# A minibinder for the flagellar export chaperone FliS

The target is the flagellar export chaperone FliS from Anaeromicrobium.

Target sequence: MIDNEYYINKISTSNEAGLIAVMYELLIRHMGNCISKIENKEIDYVHVQKCKDILNEFFLITKGNNEISNNIRGLLLYVNKLIDKGYHLKDVNQYKESIKIIHPLYEAWDQLSKCESNDVNRYNGYGMDKMYTHNNFNGKG

Starting binder sequence: MSIKKKAEIKAKFVMRLDRRAIIALKLLNPEDPDLSEIKDFLLENIDELAELRKSFKSEEDAVKYFAEYLKKQQ

Modelled complex:
Amino acid sequence: MIDNEYYINKISTSNEAGLIAVMYELLIRHMGNCISKIENKEIDYVHVQKCKDILNEFFLITKGNNEISNNIRGLLLYVNKLIDKGYHLKDVNQYKESIKIIHPLYEAWDQLSKCESNDVNRYNGYGMDKMYTHNNFNGKG
Amino acid sequence: MSIKKKAEIKAKFVMRLDRRAIIALKLLNPEDPDLSEIKDFLLENIDELAELRKSFKSEEDAVKYFAEYLKKQQ
């Protein structure tokens, strides 16, 4: 509950790269909650579904047909398989491997947000350029 | 969630009015009915809110507007 207020404020004030970083941060947080549920021998459907929802959003916004965007989509598909396996087998190591894959992506976008970069080539390196050029409603008022 | 808090969140997101921010808000806690309502309100009315946003001099003006709007719905 306290986390909602923190993230609401962070989301409302983040630049474009910061919003992507927040989505990766939330993914890692839900994976950690999946681990905690397994370790506490509790049943979880909510956190695994949130992981899937975030991955689906990343898959939808990762555009382009270049080596970098194809690699990112491949990583996201692999992470999705790890999350499925972790959930069905109650195996925390699958979630831990997922975090290892996702955390560098989080760090890259978090660093980009702090440099105030609007470098289109950096966004293309993470497969985001078409979504942000066509769906950005920011700054017209 | 109180009327004041709903108005504050709506004001924050109207002043920026960014689809990606609204999607991130949804992903934060999808089972929260108040956040879901705020997300739906922002997306369903985005063109109208973009025009309305021009009339606000500050986030505080927007908070007052949405607080009054929400009180009238009760």
């Amino acid at each position: 509950m306290i986390d909602n207020e923190y993230y609401i404020n962070k989301i409302s004030t983040s630049n474009e790269a910061g919003l992507i970083a927040v989505m990766y941060e939330l993914l890692i947080r839900h994976m950690g909650n999946c681990i905690s549920k397994i370790e506490n021998k509790e049943i979880d459907y909510v956190h695994v579904q949130k992981c899937k929802d975030i991955l689906n959003e990343f898959f939808l916004i990762t555009k382009g047909n270049n080596e970098i965007s194809n690699n990112i989509r491949g990583l996201l598909l692999y992470v999705n398989k790890l999350i499925d396996k972790g959930y069905h087998l109650k195996d925390v190591n699958q979630y831990k491997e997922s975090i290892k894959i996702i955390h560098p992506l989080y760090e890259a976008w978090d660093q980009l947000s702090k440099c105030e970069s609007n470098d289109v080539n950096r966004y293309n390196g993470y497969g985001m350029d078409k979504m942000y050029t066509h769906n950005n409603f920011n700054g017209k008022g | 969630m109180s009327i004041k808090k709903k108005a504050e969140i709506k004001a924050k997101f109207v002043m920026r009015l960014d689809r990606r921010a609204i999607i991130a808000l949804k992903l934060l806690n999808p089972e929260d009915p108040d956040l879901s309502e705020i997300k739906d309100f922002l997306l369903e009315n985005i063109d109208e809110l973009a025009e309305l946003r021009k009339s606000f001099k500050s986030e505080e003006d927007a908070v007052k507007y949405f607080a009054e709007y929400l009180k009238k719905q009760q």

All structures and binding effects described here are computed predictions rather than experimental measurements.

## Contacts along the binder's three helices

The first step is R16Q+L28V. Binder R16, in helix 1, hydrogen-bonds to the backbone of target I11, S12 and S14, while loop residue L28 rests on target N4 and Y7. The pair is predicted to be neutral, and the starting design remains the parent sequence. Q16 still bonds to the I11 and S14 backbone and V28 keeps the leucine's partners, which may explain the tolerance, although binder R20 loses its salt bridge to target E16.

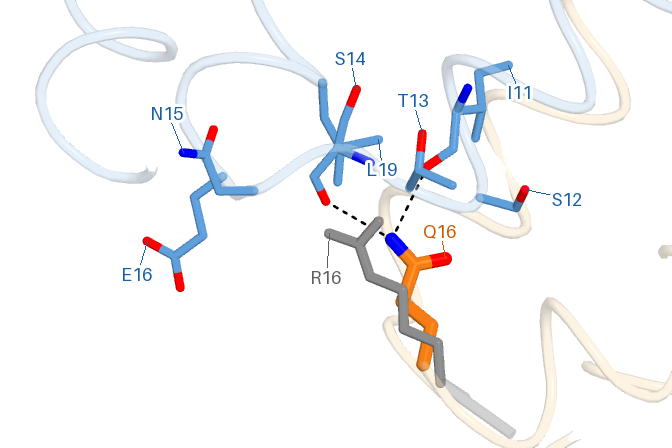
R16Q, with the old side chain in gray, the new one in orange and target residues I11 through E16 and L19 in blue. In every panel, a dashed line is a polar contact in that particular model; only those that persist from model to model count as bonds in the text.

I23K changes a helix 2 residue that lies against target E57. The calculation favors it, and it enters the parent sequence. K23 keeps the contact and adds a salt bridge, so a positive charge probably suits this acidic neighbor better than a hydrocarbon does.

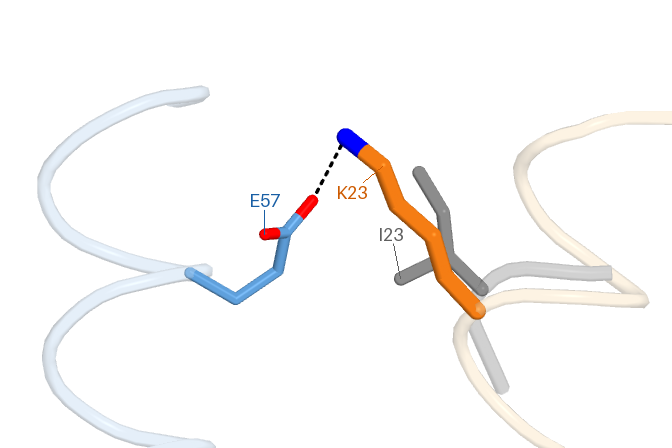
I23K beside target E57.

K5N+L35F alters a helix 1 lysine paired with target E5 and a helix 3 leucine touching target N4 and I8. It is predicted to be tolerated without gain, and is not kept. N5 has no stable partner, and F35 meets the same residues as the leucine. The salt bridge of binder K23 also disappears, but new contacts, such as binder F13 with target I8, may compensate.

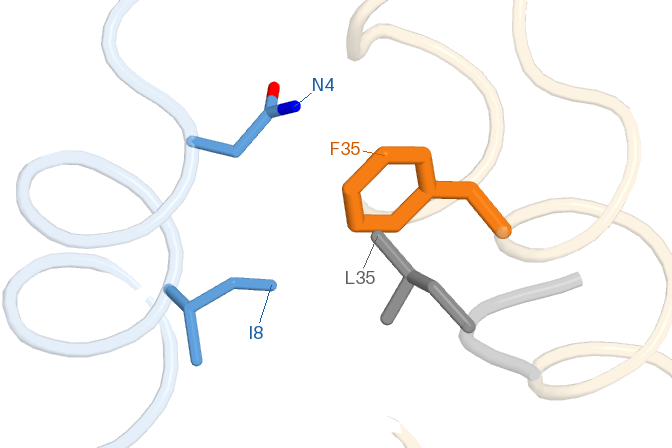
L35F with target N4 and I8.

D18L replaces an aspartate in the loop before helix 2 that only grazes target L19. The variant scores far below the parent sequence and is dropped. No reliable binding arrangement emerges, which so slight a contact cannot explain. The aspartate may instead stabilize the binder's own turn.

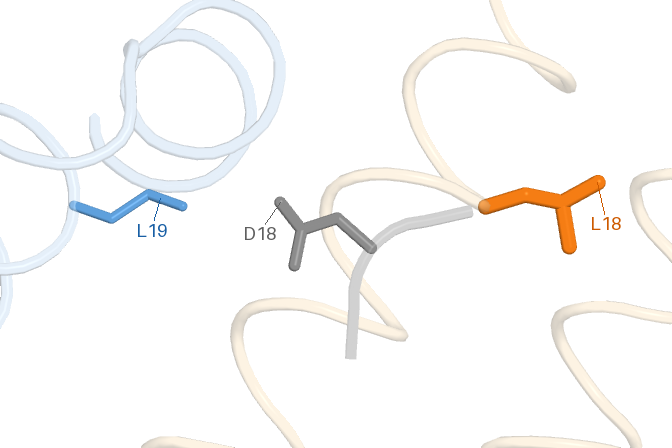
D18L near target L19, with the variant overlaid on the earlier design's pose.

In helix 1, F13L changes a ring that sits on target I11 and S12. This is predicted to be deleterious, so F13 stays. Leucine reaches only S12, and binder K12 loses its own contact with that serine. The smaller side chain probably fills this space less well.

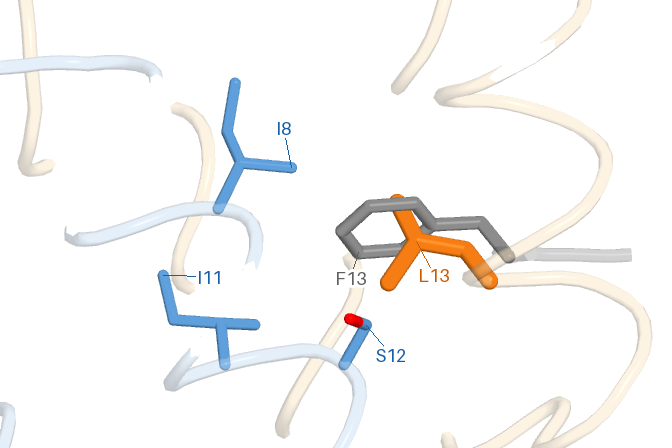
F13L with target I8, I11 and S12.

## Helix 2 and the loop that follows

A21G+L35M changes the helix 2 alanine against target L19 and the helix 3 leucine against target N4 and I8. The calculation disfavors the pair, and it is set aside. G21 merely brushes target I11 and L19, while M35 adds target E5 to its contacts. Glycine removes a methyl group and tends to destabilize helices, making it a plausible cause, but the mutations are not tested separately.

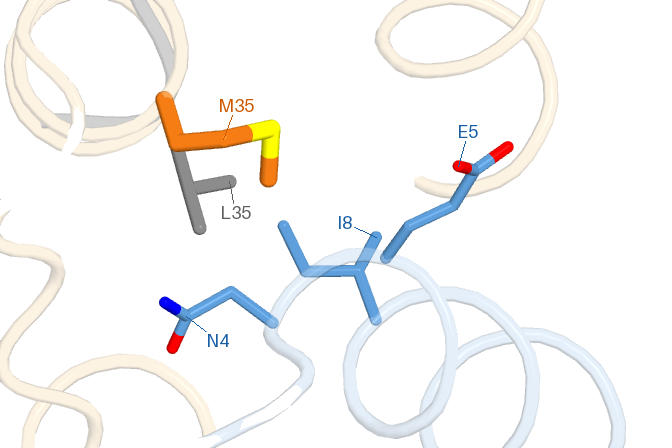
L35M with target N4, E5 and I8, with the old binder overlaid on the new pose.

A21K+N29E revisits the alanine on target L19 and changes a loop asparagine that makes only glancing contact with target N4, V46 and K50. The result is expected to be a much stronger binder and becomes the parent sequence. K21 extends across target I11, S12 and L19 and hydrogen-bonds to the S12 backbone. E29 settles against target V46 and forms a salt bridge with target K50. Either or both could account for the gain, which comes even though binder R16 gives up its bonds to the target's I11 and S14 backbone.

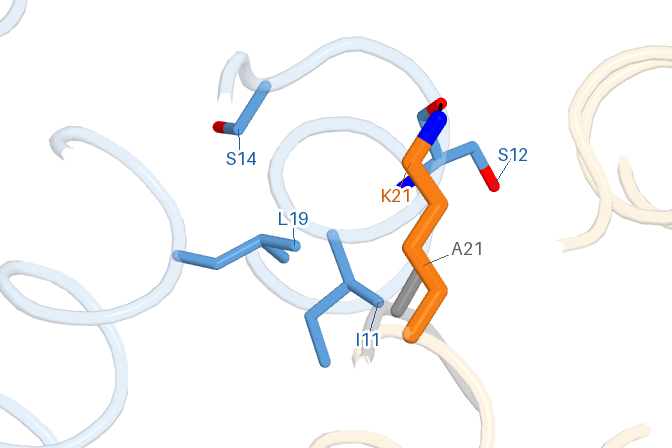
A21K among target I11, S12, S14 and L19.

Both mutations in K21L+L27F lie in helix 2. Binder K21 spans target I11, S12 and L19, while L27 nestles against target M23, D53 and I54, its backbone bonded to target H30. The pair is predicted to be severely damaging and is discarded. With no dependable model of the complex, the cause is uncertain: leucine cannot supply the lysine's side-chain hydrogen bond, and phenylalanine may be too bulky at position 27.

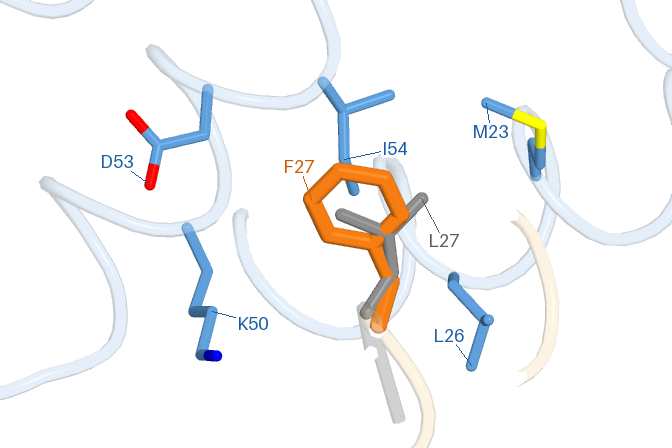
L27F with target M23, L26, K50, D53 and I54.

K5H+E29L replaces binder K5, paired with target E5, and binder E29, which touches target V46 and pairs with target K50. It scores far below the parent sequence, which is retained. The calculation finds no convincing bound position. Since K5 was replaced earlier without a net penalty, suspicion leans toward the loss of E29, though neither mutation is isolated here.

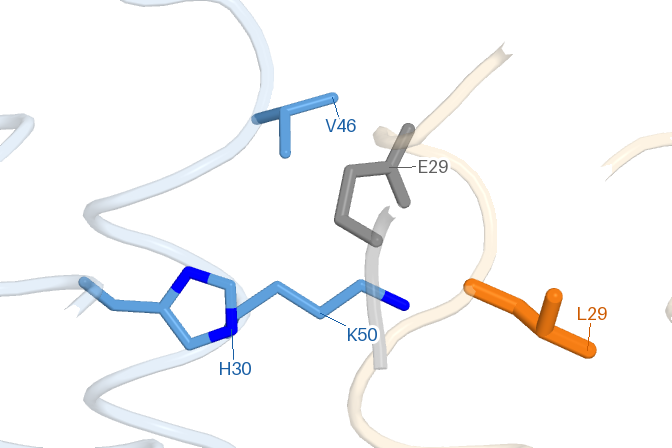
E29L near target H30, V46 and K50, with the variant overlaid on the earlier design's pose.

L28Y changes the loop leucine, which now lies on target Y7 and I8. It is predicted to be advantageous and is carried forward. Y28 keeps both contacts, reaches target L26 and hydrogen-bonds to the backbone of target N4. Tyrosine probably fits because its ring covers more nonpolar surface while its hydroxyl can serve a polar partner. Elsewhere, binder K12 gains contact with target N9, and the F13 backbone bonds to target S12.

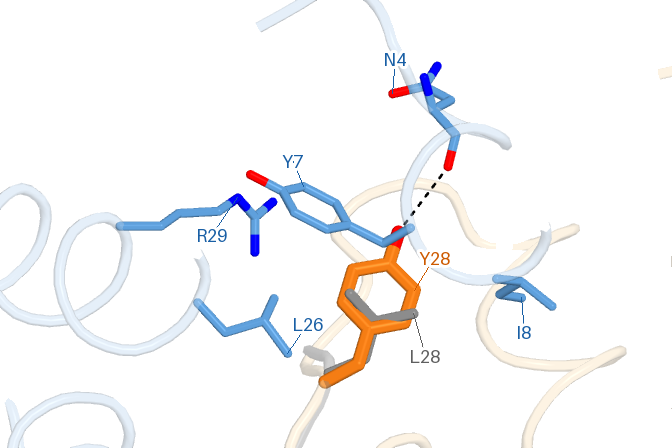
L28Y with target N4, Y7, I8, L26 and R29.

## The loop's edge near target R29 and K50

E31R reverses the charge of a loop residue that only skims target R29 and N33. It scores level with the parent sequence and is not adopted. R31 hydrogen-bonds to target N33, touches target D3 and bonds to it through the backbone. These gains may be offset by the nearby positive charge of target R29 and by lost contacts, including that of binder Y28 with target I8.

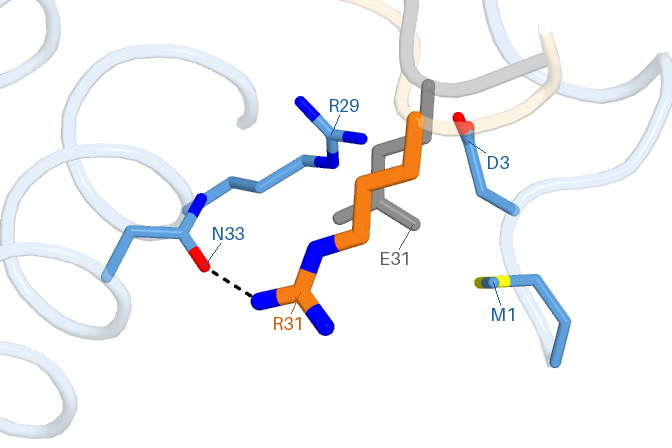
E31R with target M1, D3, R29 and N33.

E29R is another charge reversal, at the loop glutamate lying against target V46 and K50. This variant is expected to be a weaker binder, so E29 remains. The arginine keeps the V46 contact but loses K50. Repulsion from that lysine is a likely reason, although the current parent sequence shows E29 only touching K50, without the earlier salt bridge.

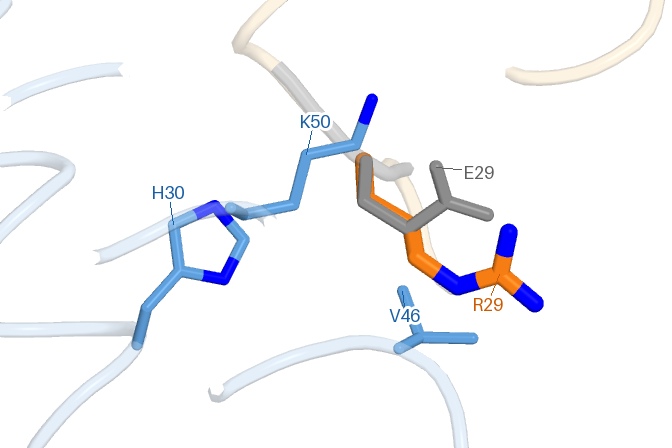
E29R with target H30, V46 and K50.

## The target's S12, E57 and N-terminal patches

F13K changes the helix 1 phenylalanine, which now rests on target S12 and bonds to it through the backbone. The calculation strongly disfavors it, and the parent sequence stands. No trustworthy complex is obtained. Taken with F13L, this suggests that the position needs a large hydrophobic ring, perhaps partly to support the binder's own fold.

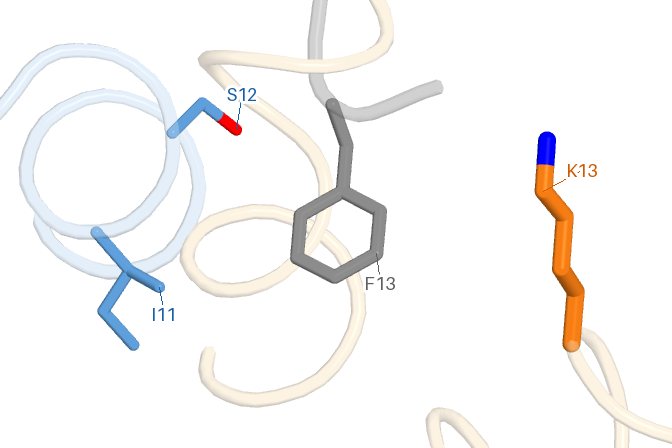
F13K near target I11 and S12, with the variant overlaid on the earlier design's pose.

K23F replaces the helix 2 lysine that forms a salt bridge with target E57. It is predicted to be deleterious and is not kept. F23 contacts target M23 and E57 but offers no charge, and binder L27 loses touch with target D53. Both isoleucine and phenylalanine score below lysine here, which suggests that charge matters more than nonpolar coverage.

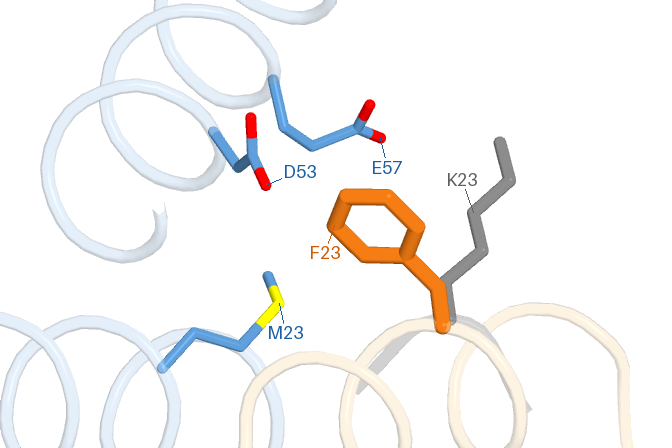
K23F with target M23, D53 and E57.

K12Y+Y28H alters binder K12 in helix 1, which lies along target N9, S12 and T13, and loop residue Y28, which covers target Y7, I8 and L26 and bonds to the N4 backbone. The variant is expected to be a far weaker binder and is dropped. It yields no well-defined placement on the target. Histidine may be too short and polar to stand in for tyrosine, or a ring may crowd position 12; this step cannot distinguish them.

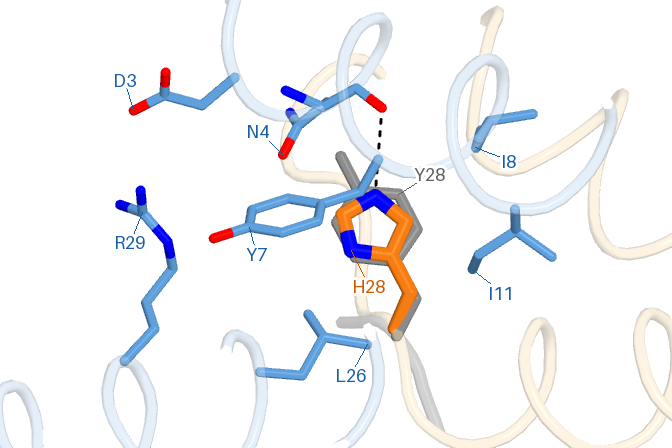
Y28H with target D3, N4, Y7, I8, I11, L26 and R29.

E31S shortens the loop glutamate that is in marginal contact with target R29 and N33. The predicted effect is neutral, leaving the parent sequence unchanged. S31 makes a backbone hydrogen bond to target D3, while binder Y28 loses target I8 and the F13 backbone loses its bond to target S12. Glutamate, arginine and serine score alike, so this side chain seems to contribute little.

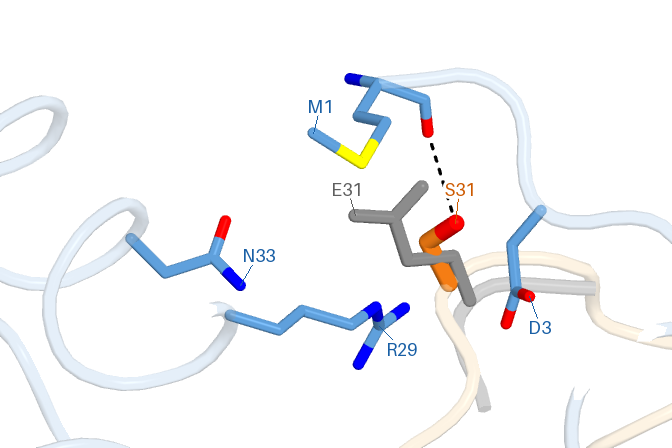
E31S with target M1, D3, R29 and N33.

## The resulting interface

The best design carries A21K+I23K+L28Y+N29E. It scores far above the starting design, and its interface is predicted with confidence.

Final binder sequence: MSIKKKAEIKAKFVMRLDRRKIKALKLYEPEDPDLSEIKDFLLENIDELAELRKSFKSEEDAVKYFAEYLKKQQ

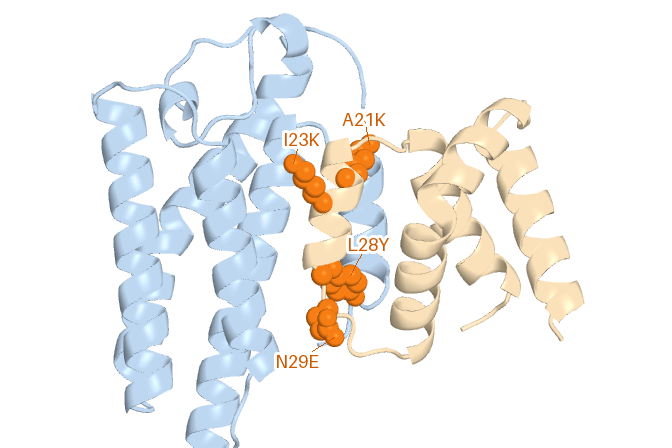
The whole final complex, with the target in pale blue, the binder in pale orange and side chains that differ from the start as orange spheres.

The predictions favor an interface carried by binder helix 2 and the following loop, supported by helix 1. They prefer a positive residue at binder position 23 facing target E57, and tyrosine at 28 covering target Y7, I8 and L26 while bonding to the N4 backbone. They also favor lysine at 21, across target I11, S12 and L19, together with glutamate at 29 beside target V46 and K50; the gain belongs to that pair jointly. Binder F13 is best kept against target S12. Binder L27 stays against target M23, D53 and I54, though it is never varied alone. Positions 31 and, on evidence from paired mutations only, 16 and 35 appear more permissive.

The calculations argue against leucine or lysine at binder position 13, leucine at 18, nonpolar side chains at 23 and arginine at 29. The combinations A21G+L35M, K21L+L27F, K5H+E29L and K12Y+Y28H are also disfavored. Overall, the predictions favor side chains that combine surface coverage with a well-placed charge or hydrogen bond.